Biochemist: A lone arginine stands among acidic and mostly nonpolar neighbours at this largely helical site on an HD domain-containing protein from Chloroflexota. Our binder is a nanobody, numbered sequentially along its chain, as is the target.

The target sequence is: MIQGKKRDPDTMRAYEAVMASELAEVDKVKEAFKLVTDFFLLHSEHEIEVLRAMSDRENLVKEQIKASTIRSMQGILADAYRQATGRKAWDE

The starting nanobody is: EVQLVESGGGLVQAGGSLRLSCAASGSIFNLFIMGWYRQAPGKQRVVVASIFSDGSTAYSNSVKGRFTISRDNAKNTVYLQMNSLKPEDTAVYYCWLYLRSGRSYWGQGTQVTVSS

The predicted pose of the binder on its target:
């Protein structure tokens, strides 16, 4: 599942650059997580637009919960990263 | 919208040096990665070197110790110093830029030809 989402060429290039870099290992993990989950969010936000246009309310709610859950997990990682390193995980 | 303009390519003899430049202009917000890729005839476009917003770098094994990537943050420009060039380095070199928003951009490419 994650492998299929990582097939986006731009996400894959950024991921490979992160893994091949001299970034600290904790920063590689943090950046790789953000890259992959941001791609999932982009896909999910697109599906929300489609489902809203089709008036498919049941699947719209399911997709909104999925996107909200991904954002919550990003927040959990950002908090853990800040506690462990003293730095912000990402500038937003 | 971001535009990338490469320069510095050309013909050079083996053992020589070239310096590539890539100037980025436009709406550059939250730049994360700039880098160089190359594509030899009949081959896939592959990574050469990357530089991150914090100054960290990555190099392919084939260019380590010979090529150096650097950047000028004030000019949004990335450089690739290529030393000890080999015929195997002959390729079109592409500048690549990736923003934290997930958007990425390619330059048009500059030809590097290394004669034996």
């Amino acid at each position: 599942m994650i492998q299929g989402k990582k097939r986006d060429p731009d996400t894959m290039r950024a991921y490979e650059a992160v893994m091949a870099s001299e970034l600290a290992e904790v920063d590689k993990v943090k950046e790789a997580f953000k890259l992959v989950t941001d791609f999932f969010l982009l896909h999910s936000e697109h599906e929300i637009e489609v489902l809203r246009a089709m008036s498919d309310r049941e699947n719209l709610v399911k997709e909104q919960i999925k996107a909200s859950t991904i954002r919550s997990m990003q927040g959990i990682l950002a908090d853990a990263y800040r506690q462990a390193t003293g730095r912000k995980a990402w500038d937003e | 919208e971001v535009q990338l303009v490469e320069s510095g390519g050309g013909l050079v003899q083996a053992g020589g040096s070239l310096r590539l430049s890539c100037a980025a202009s436009g709406s550059i917000f939250n730049l994360f990665i700039m880098g160089w890729y190359r594509q030899a005839p009949g081959k896939q476009r592959v990574v050469v070197a990357s530089i991150f917003s914090d100054g960290s770098t990555a190099y392919s094994n084939s260019v380590k110790g010979r090529f150096t990537i650097s950047r000028d943050n004030a000019k949004n420009t990335v450089y690739l110093q290529m030393n000890s060039l080999k015929p195997e380095d002959t390729a079109v070199y592409y500048c690549w830029l990736y923003l934290r928003s997930g958007r990425s951009y390619w330059g048009q490419g500059t030809q590097v030809t290394v004669s034996s």

Structural biologist: That arginine is target R13, and the binder's Y37, W96 and W106 lie against it. All structures and binding outcomes here are computed estimates, with none measured. Each round is compared with the parent, the best design so far.

Biochemist: What happens with W96->R/Y98->F/S104->D, in CDR3?

Structural biologist: It is far less likely to bind, by the model, and has no reliable pose. In the parent, W96 rests on target R13 and A14, Y98 covers D10, A14 and L35, and S104 hydrogen-bonds to D10. Arginine near R13 and aspartate near D10 could both be repelled, though the substitutions aren't separated.

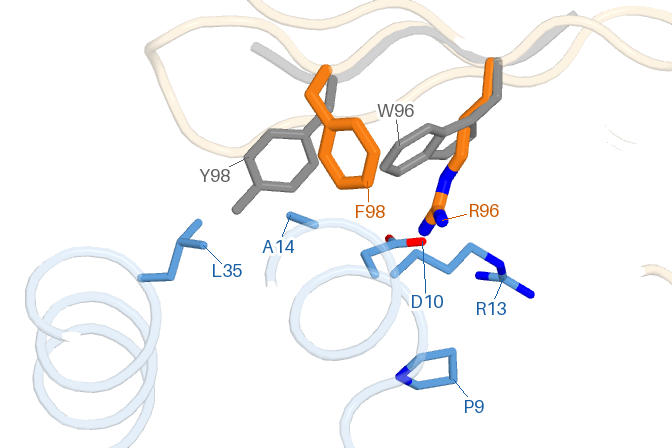
Y98->F and W96->R, laid onto the parent's pose near target D10, R13, A14 and L35, with old side chains gray, new ones orange and target residues blue. The close-ups each come from a single predicted structure, whose polar contacts are dashed; a bond that most other predictions lack is treated as absent in the text.

Biochemist: And D54->N, in CDR2?

Structural biologist: A predicted gain, so it becomes the parent. Either residue only grazes target L23, so contacts don't explain it. Shedding a negative charge may suit this acidic site.

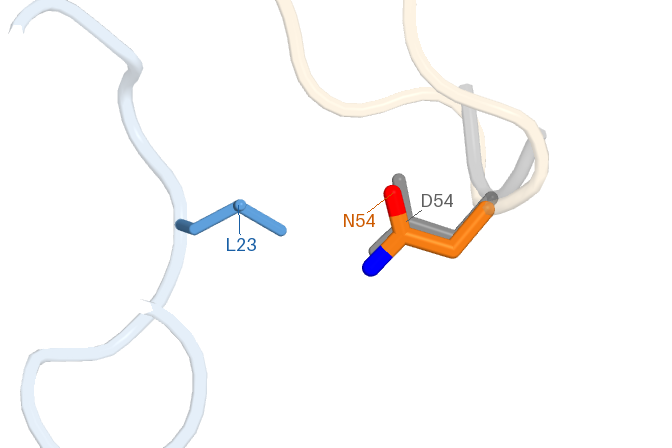
D54->N beside target L23.

Biochemist: How does F32->W in CDR1 fare?

Structural biologist: It is more likely to bind, by the model, and is carried forward. Tryptophan keeps phenylalanine's contacts with target V18 and E31 and also reaches L35, so the larger ring probably covers more nonpolar surface. Elsewhere, binder W96 gains a hydrogen bond to target D10.

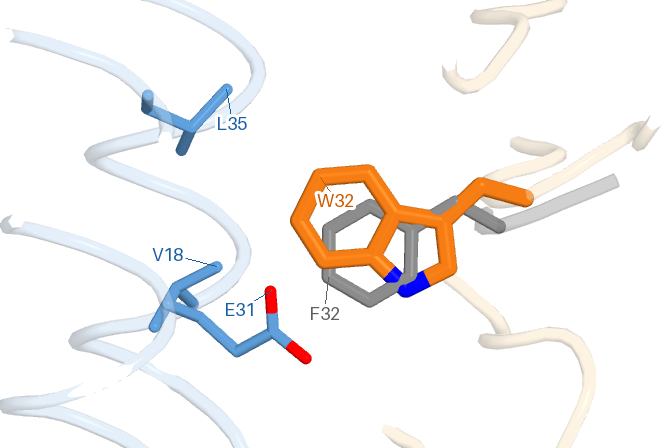
F32->W with target V18, E31 and L35.

Biochemist: What about F52->N, in CDR2?

Structural biologist: The predicted loss is large, and the pose becomes uncertain. F52 spreads across target A17, V18, S21 and L23, a mostly nonpolar patch where a helix gives way to a loop. A small polar amide presumably covers it poorly.

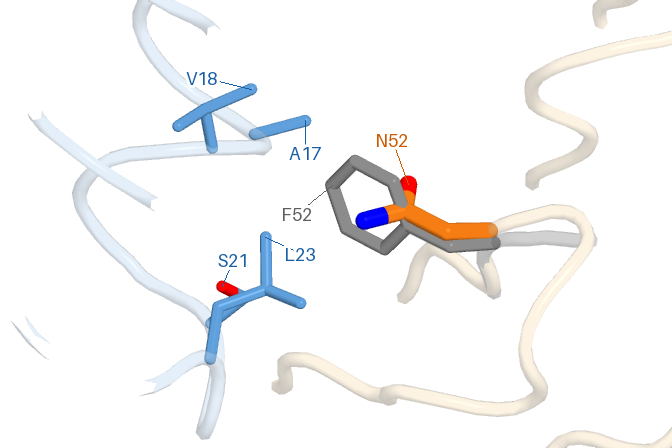
F52->N, laid onto the parent's pose by target A17, V18, S21 and L23.

Biochemist: What does Y98->H do?

Structural biologist: It makes the design less likely to bind, by the model. Histidine still meets target D10 and A14 but loses L35, and binder W96 and S104 both lose their hydrogen bonds to D10. The smaller, more polar ring may support this cluster less well.

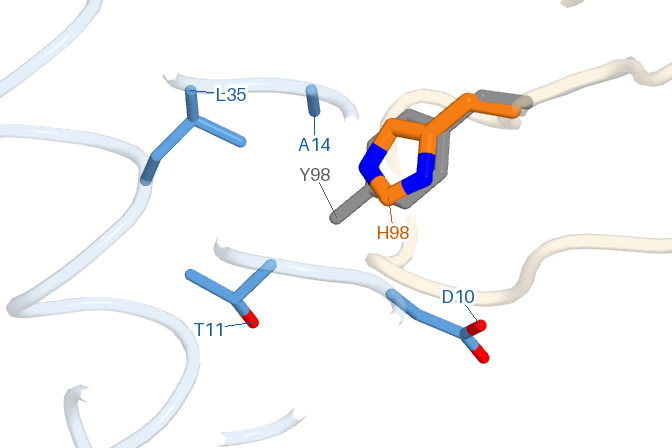
Y98->H with target D10, T11, A14 and L35.

Biochemist: And Y98->F by itself?

Structural biologist: The prediction is essentially unchanged, so the parent stays. Phenylalanine keeps target D10, A14 and L35 and adds T11, while binder W32 slips off L35. The hydroxyl appears dispensable.

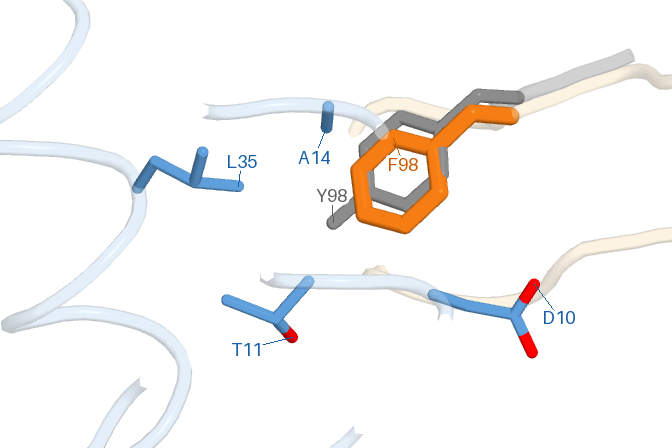
Y98->F with target D10, T11, A14 and L35.

Biochemist: Next is S50->D/F52->K/S56->L, all in CDR2.

Structural biologist: That brings a large predicted loss, with no dependable pose. In the parent, S50 skims target A17, F52 covers the nonpolar patch and S56 leans on L23. Removing F52 could be enough, as the asparagine variant suggests, but two new charges beside that patch may also cost something.

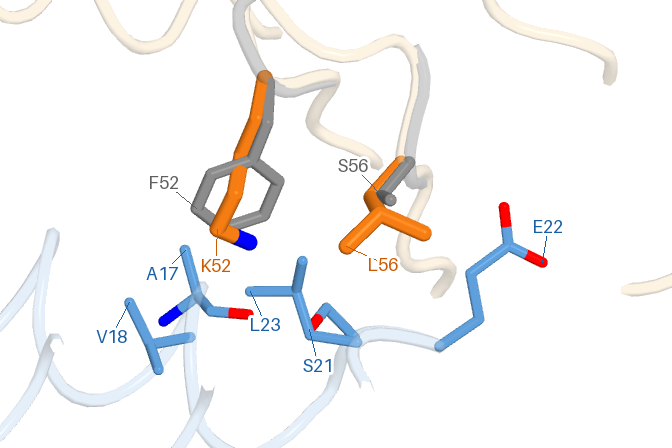
F52->K and S56->L, laid onto the parent's pose near target A17, V18, S21, E22 and L23.

Biochemist: How about F29->S/N30->S/W32->F, in CDR1?

Structural biologist: Less likely to bind, by the model. Position 29 has no stable contact either way, and position 30 loses a faint touch on target D91 and E92. F32 gives up target L35, and binder W96 loses its hydrogen bond to D10, although binder T57 gains one to E22. This fits the earlier preference for tryptophan, but the serines may contribute.

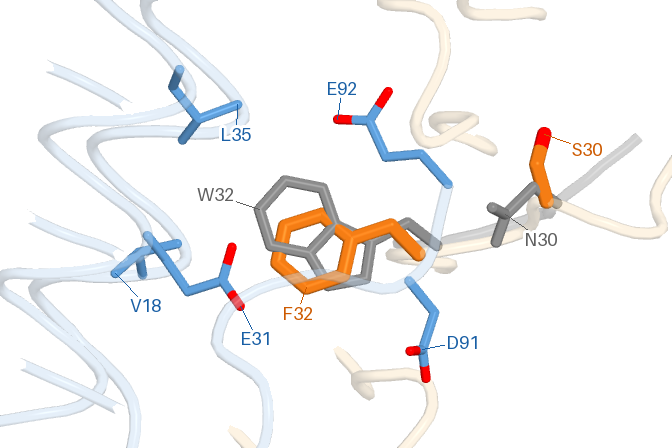
W32->F and N30->S with target V18, E31, L35, D91 and E92.

Biochemist: What comes of T57->S/Y98->F/G102->L, across CDR2 and CDR3?

Structural biologist: A predicted gain, and all three enter the parent. G102 has no lasting contact, whereas leucine lies against target D38, F39 and L42, plausibly burying more of that helix's nonpolar face. S57 keeps the backbone-to-backbone hydrogen bond with target E22 and adds further hydrogen bonds to that residue. F98 again picks up target T11 as W32 leaves L35. This round can't divide the credit.

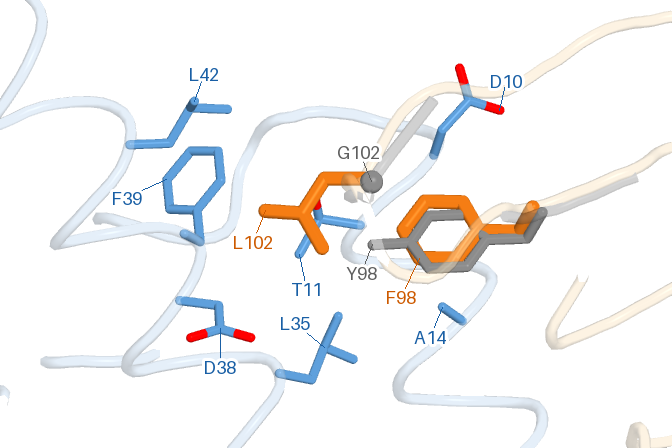
Y98->F and G102->L with target D10, T11, A14, L35, D38, F39 and L42.

Biochemist: And the reversal, F98->Y?

Structural biologist: It gives a predicted loss. Tyrosine retains target D10, A14 and L35 but drops T11. The two rings are about level in the earlier parent, so the preference seems to depend on context; perhaps the hydroxyl fits less easily with L102 present.

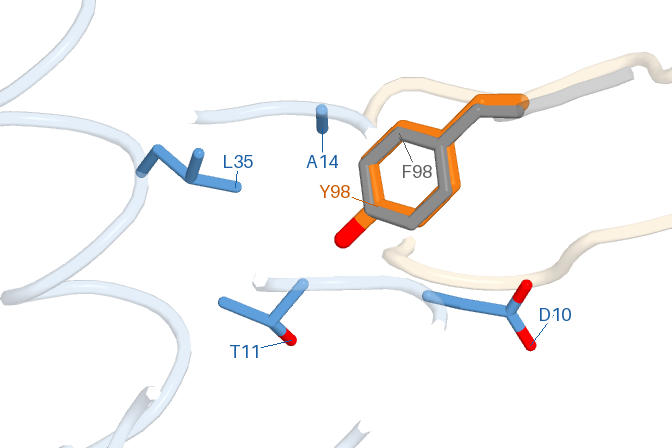
F98->Y with target D10, T11, A14 and L35.

Biochemist: Where does W32->K/F52->Q/S56->R land?

Structural biologist: Far less likely to bind, by the model, and without a trustworthy pose. Both rings flanking target V18 are gone, as is the small serine against L23. Positive charges might seem suited to target E31 and E22, but any attraction apparently fails to make up for the lost packing. No single substitution can be blamed.

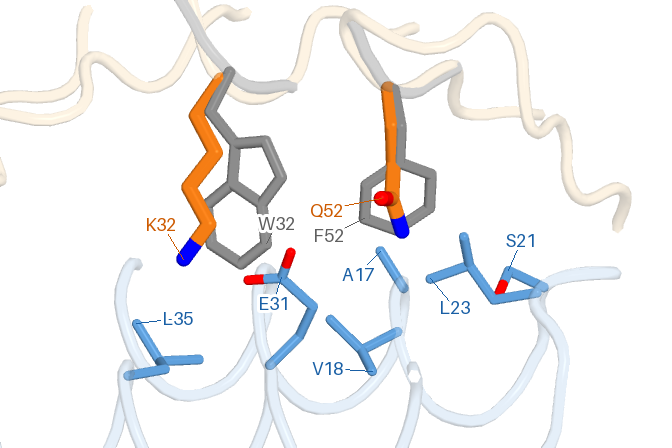
F52->Q and W32->K, laid onto the parent's pose near target A17, V18, S21, L23, E31 and L35.

Biochemist: What about R100->Q, in CDR3?

Structural biologist: The model predicts a large loss and settles on no clear pose. R100 forms a salt bridge with target E31. Glutamine can hydrogen-bond but is shorter and neutral, which suggests that arginine's charge or reach matters.

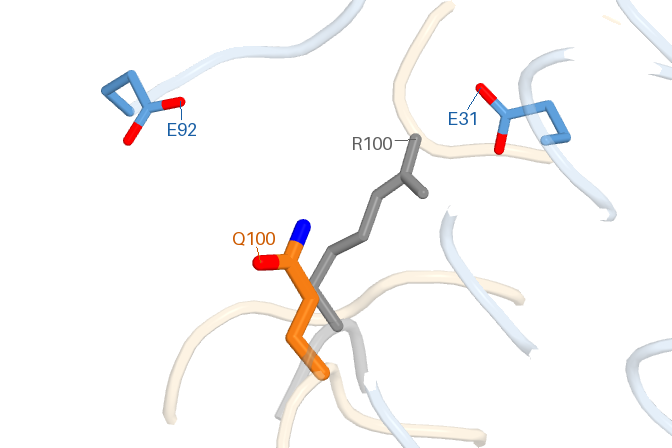
R100->Q near target E31 and E92.

Biochemist: And W32->Y?

Structural biologist: That design is much less likely to bind, by the model. Tyrosine stays against target E31 and even hydrogen-bonds to it, but leaves V18. Both phenylalanine and tryptophan touch that valine, so the hydroxyl may draw the ring away. A new hydrogen bond needn't repay lost nonpolar contact.

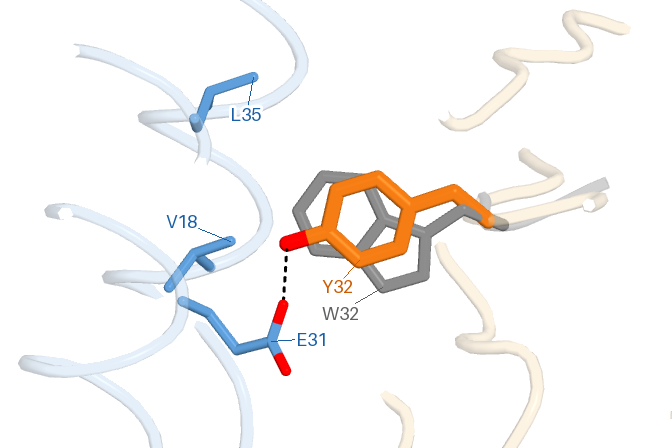
W32->Y with target V18, E31 and L35.

Biochemist: How does S57->N compare?

Structural biologist: There is no real predicted change, and serine stays. Asparagine keeps the backbone-to-backbone hydrogen bond with target E22 but loses serine's other bonds there, while binder I33 picks up target A17. Those extra bonds seem to count for little.

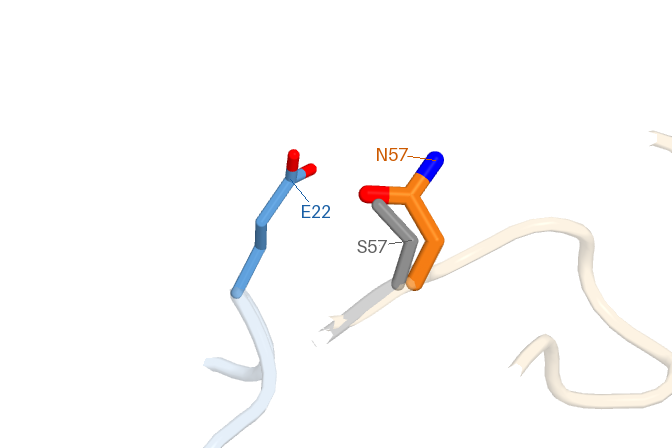
S57->N beside target E22.

Biochemist: And S57->I?

Structural biologist: About as likely to bind as the parent, by the model, so it isn't adopted. Isoleucine has no hydroxyl to offer target E22, yet the hydrogen bonds involving backbone persist. The main chain probably does the work.

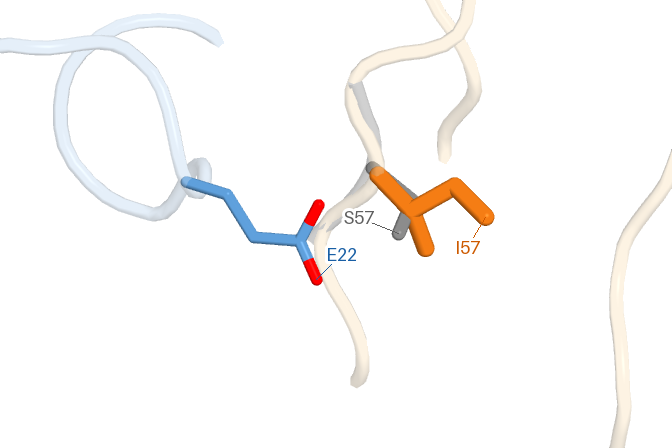
S57->I beside target E22.

Biochemist: What follows from F98->V?

Structural biologist: A large predicted loss. Valine holds none of the ring's contacts with target D10, T11, A14 and L35. Binder W96 also loses A14 and D10, hydrogen bond included, though L102 now touches target L35. Being nonpolar seems insufficient; the ring likely provides reach and braces its neighbour.

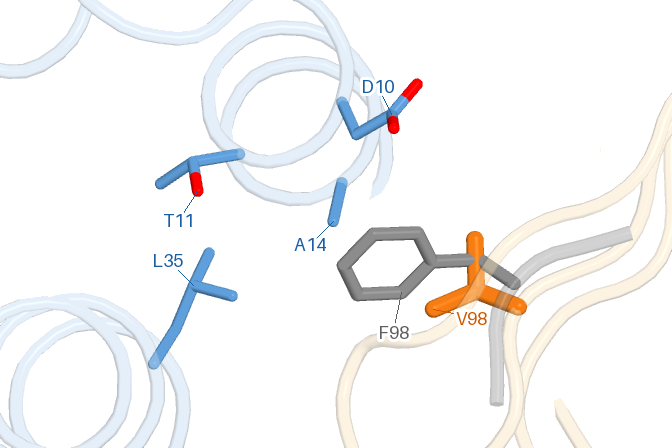
F98->V with target D10, T11, A14 and L35.

Biochemist: What does S57->H give?

Structural biologist: The predicted outcome holds level, and the parent remains. Histidine rests against target E22 in place of serine's extra hydrogen bonds. The backbone pairing survives, as with every residue tried here.

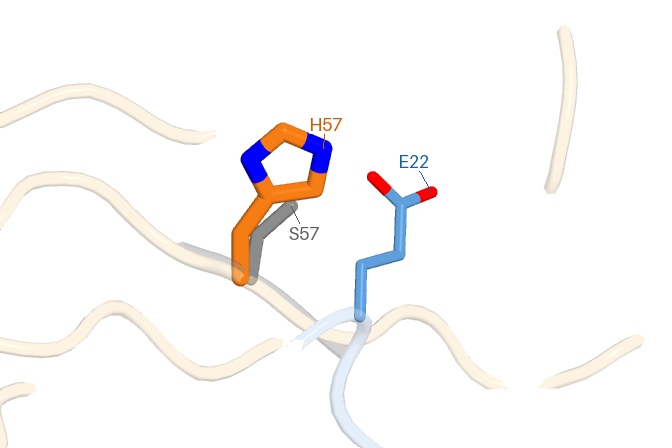
S57->H beside target E22.

Biochemist: And S104->Y?

Structural biologist: By the model it is far less likely to bind, with the pose unresolved. S104 sits against target D10 and hydrogen-bonds to it. Tyrosine carries its hydroxyl much farther out, on a ring that probably crowds this corner.

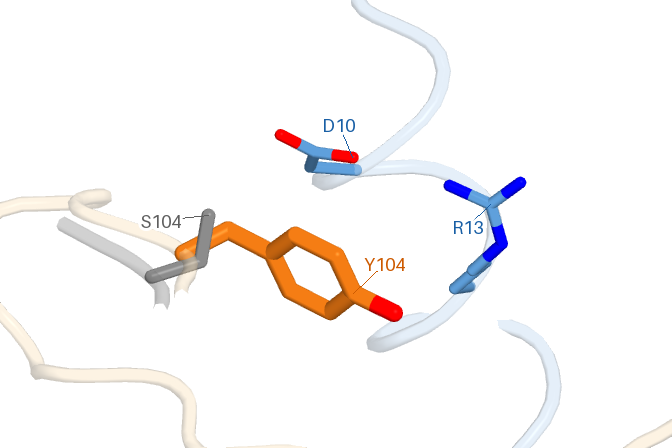
S104->Y near target D10 and R13.

Biochemist: What about L102->D?

Structural biologist: The result is a large predicted loss. Leucine's packing against target D38, F39 and L42 disappears, and the new carboxylate lies close to that of D38. Lost burial and charge repulsion probably compound each other.

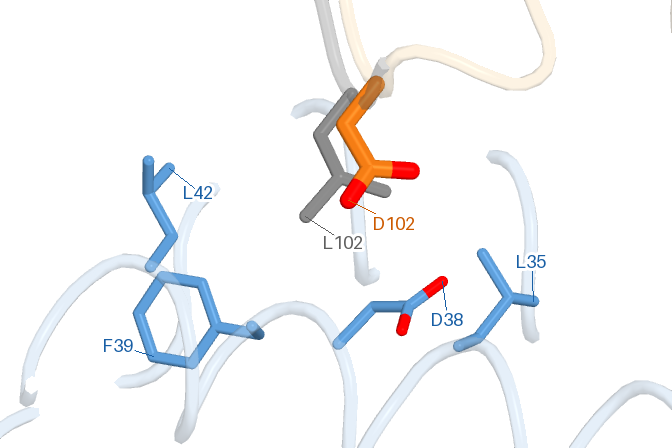
L102->D with target L35, D38, F39 and L42.

Biochemist: Which design comes out best overall?

Structural biologist: The one carrying F32->W/D54->N/T57->S/Y98->F/G102->L. It has a confidently predicted interface and is far more likely to bind than the start, by the model.

Its sequence is: EVQLVESGGGLVQAGGSLRLSCAASGSIFNLWIMGWYRQAPGKQRVVVASIFSNGSSAYSNSVKGRFTISRDNAKNTVYLQMNSLKPEDTAVYYCWLFLRSLRSYWGQGTQVTVSS

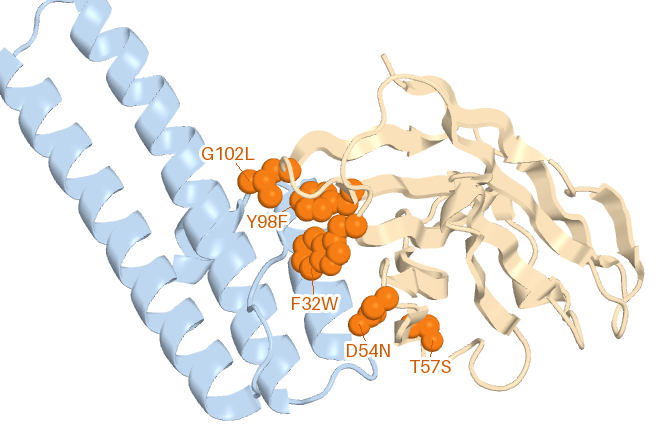
The final complex, with the target pale blue, the binder pale orange and side chains that differ from the start as orange spheres.

Biochemist: So what does this target want from a binder?

Structural biologist: The predictions favor broad nonpolar coverage with a few well-placed polar partners. On the binder, that means tryptophan at 32 against target V18 and E31, phenylalanine at 52 over A17, V18 and L23, phenylalanine at 98 between T11, A14 and L35, and leucine at 102 against F39 and L42. Binder R100 pairs with target E31, while the small S104 and the bulky W96 both hydrogen-bond to D10. Y37, W96 and W106 cover target R13, though none is tested alone.

Binder position 57 meets target E22 through its backbone and tolerates varied side chains, and 54 does better with asparagine than aspartate. The predictions argue against shrinking the ring at 98, putting polar residues at 52 or tyrosine at 32, neutralizing R100, adding bulk at 104, and placing an acid at 102 beside target D38.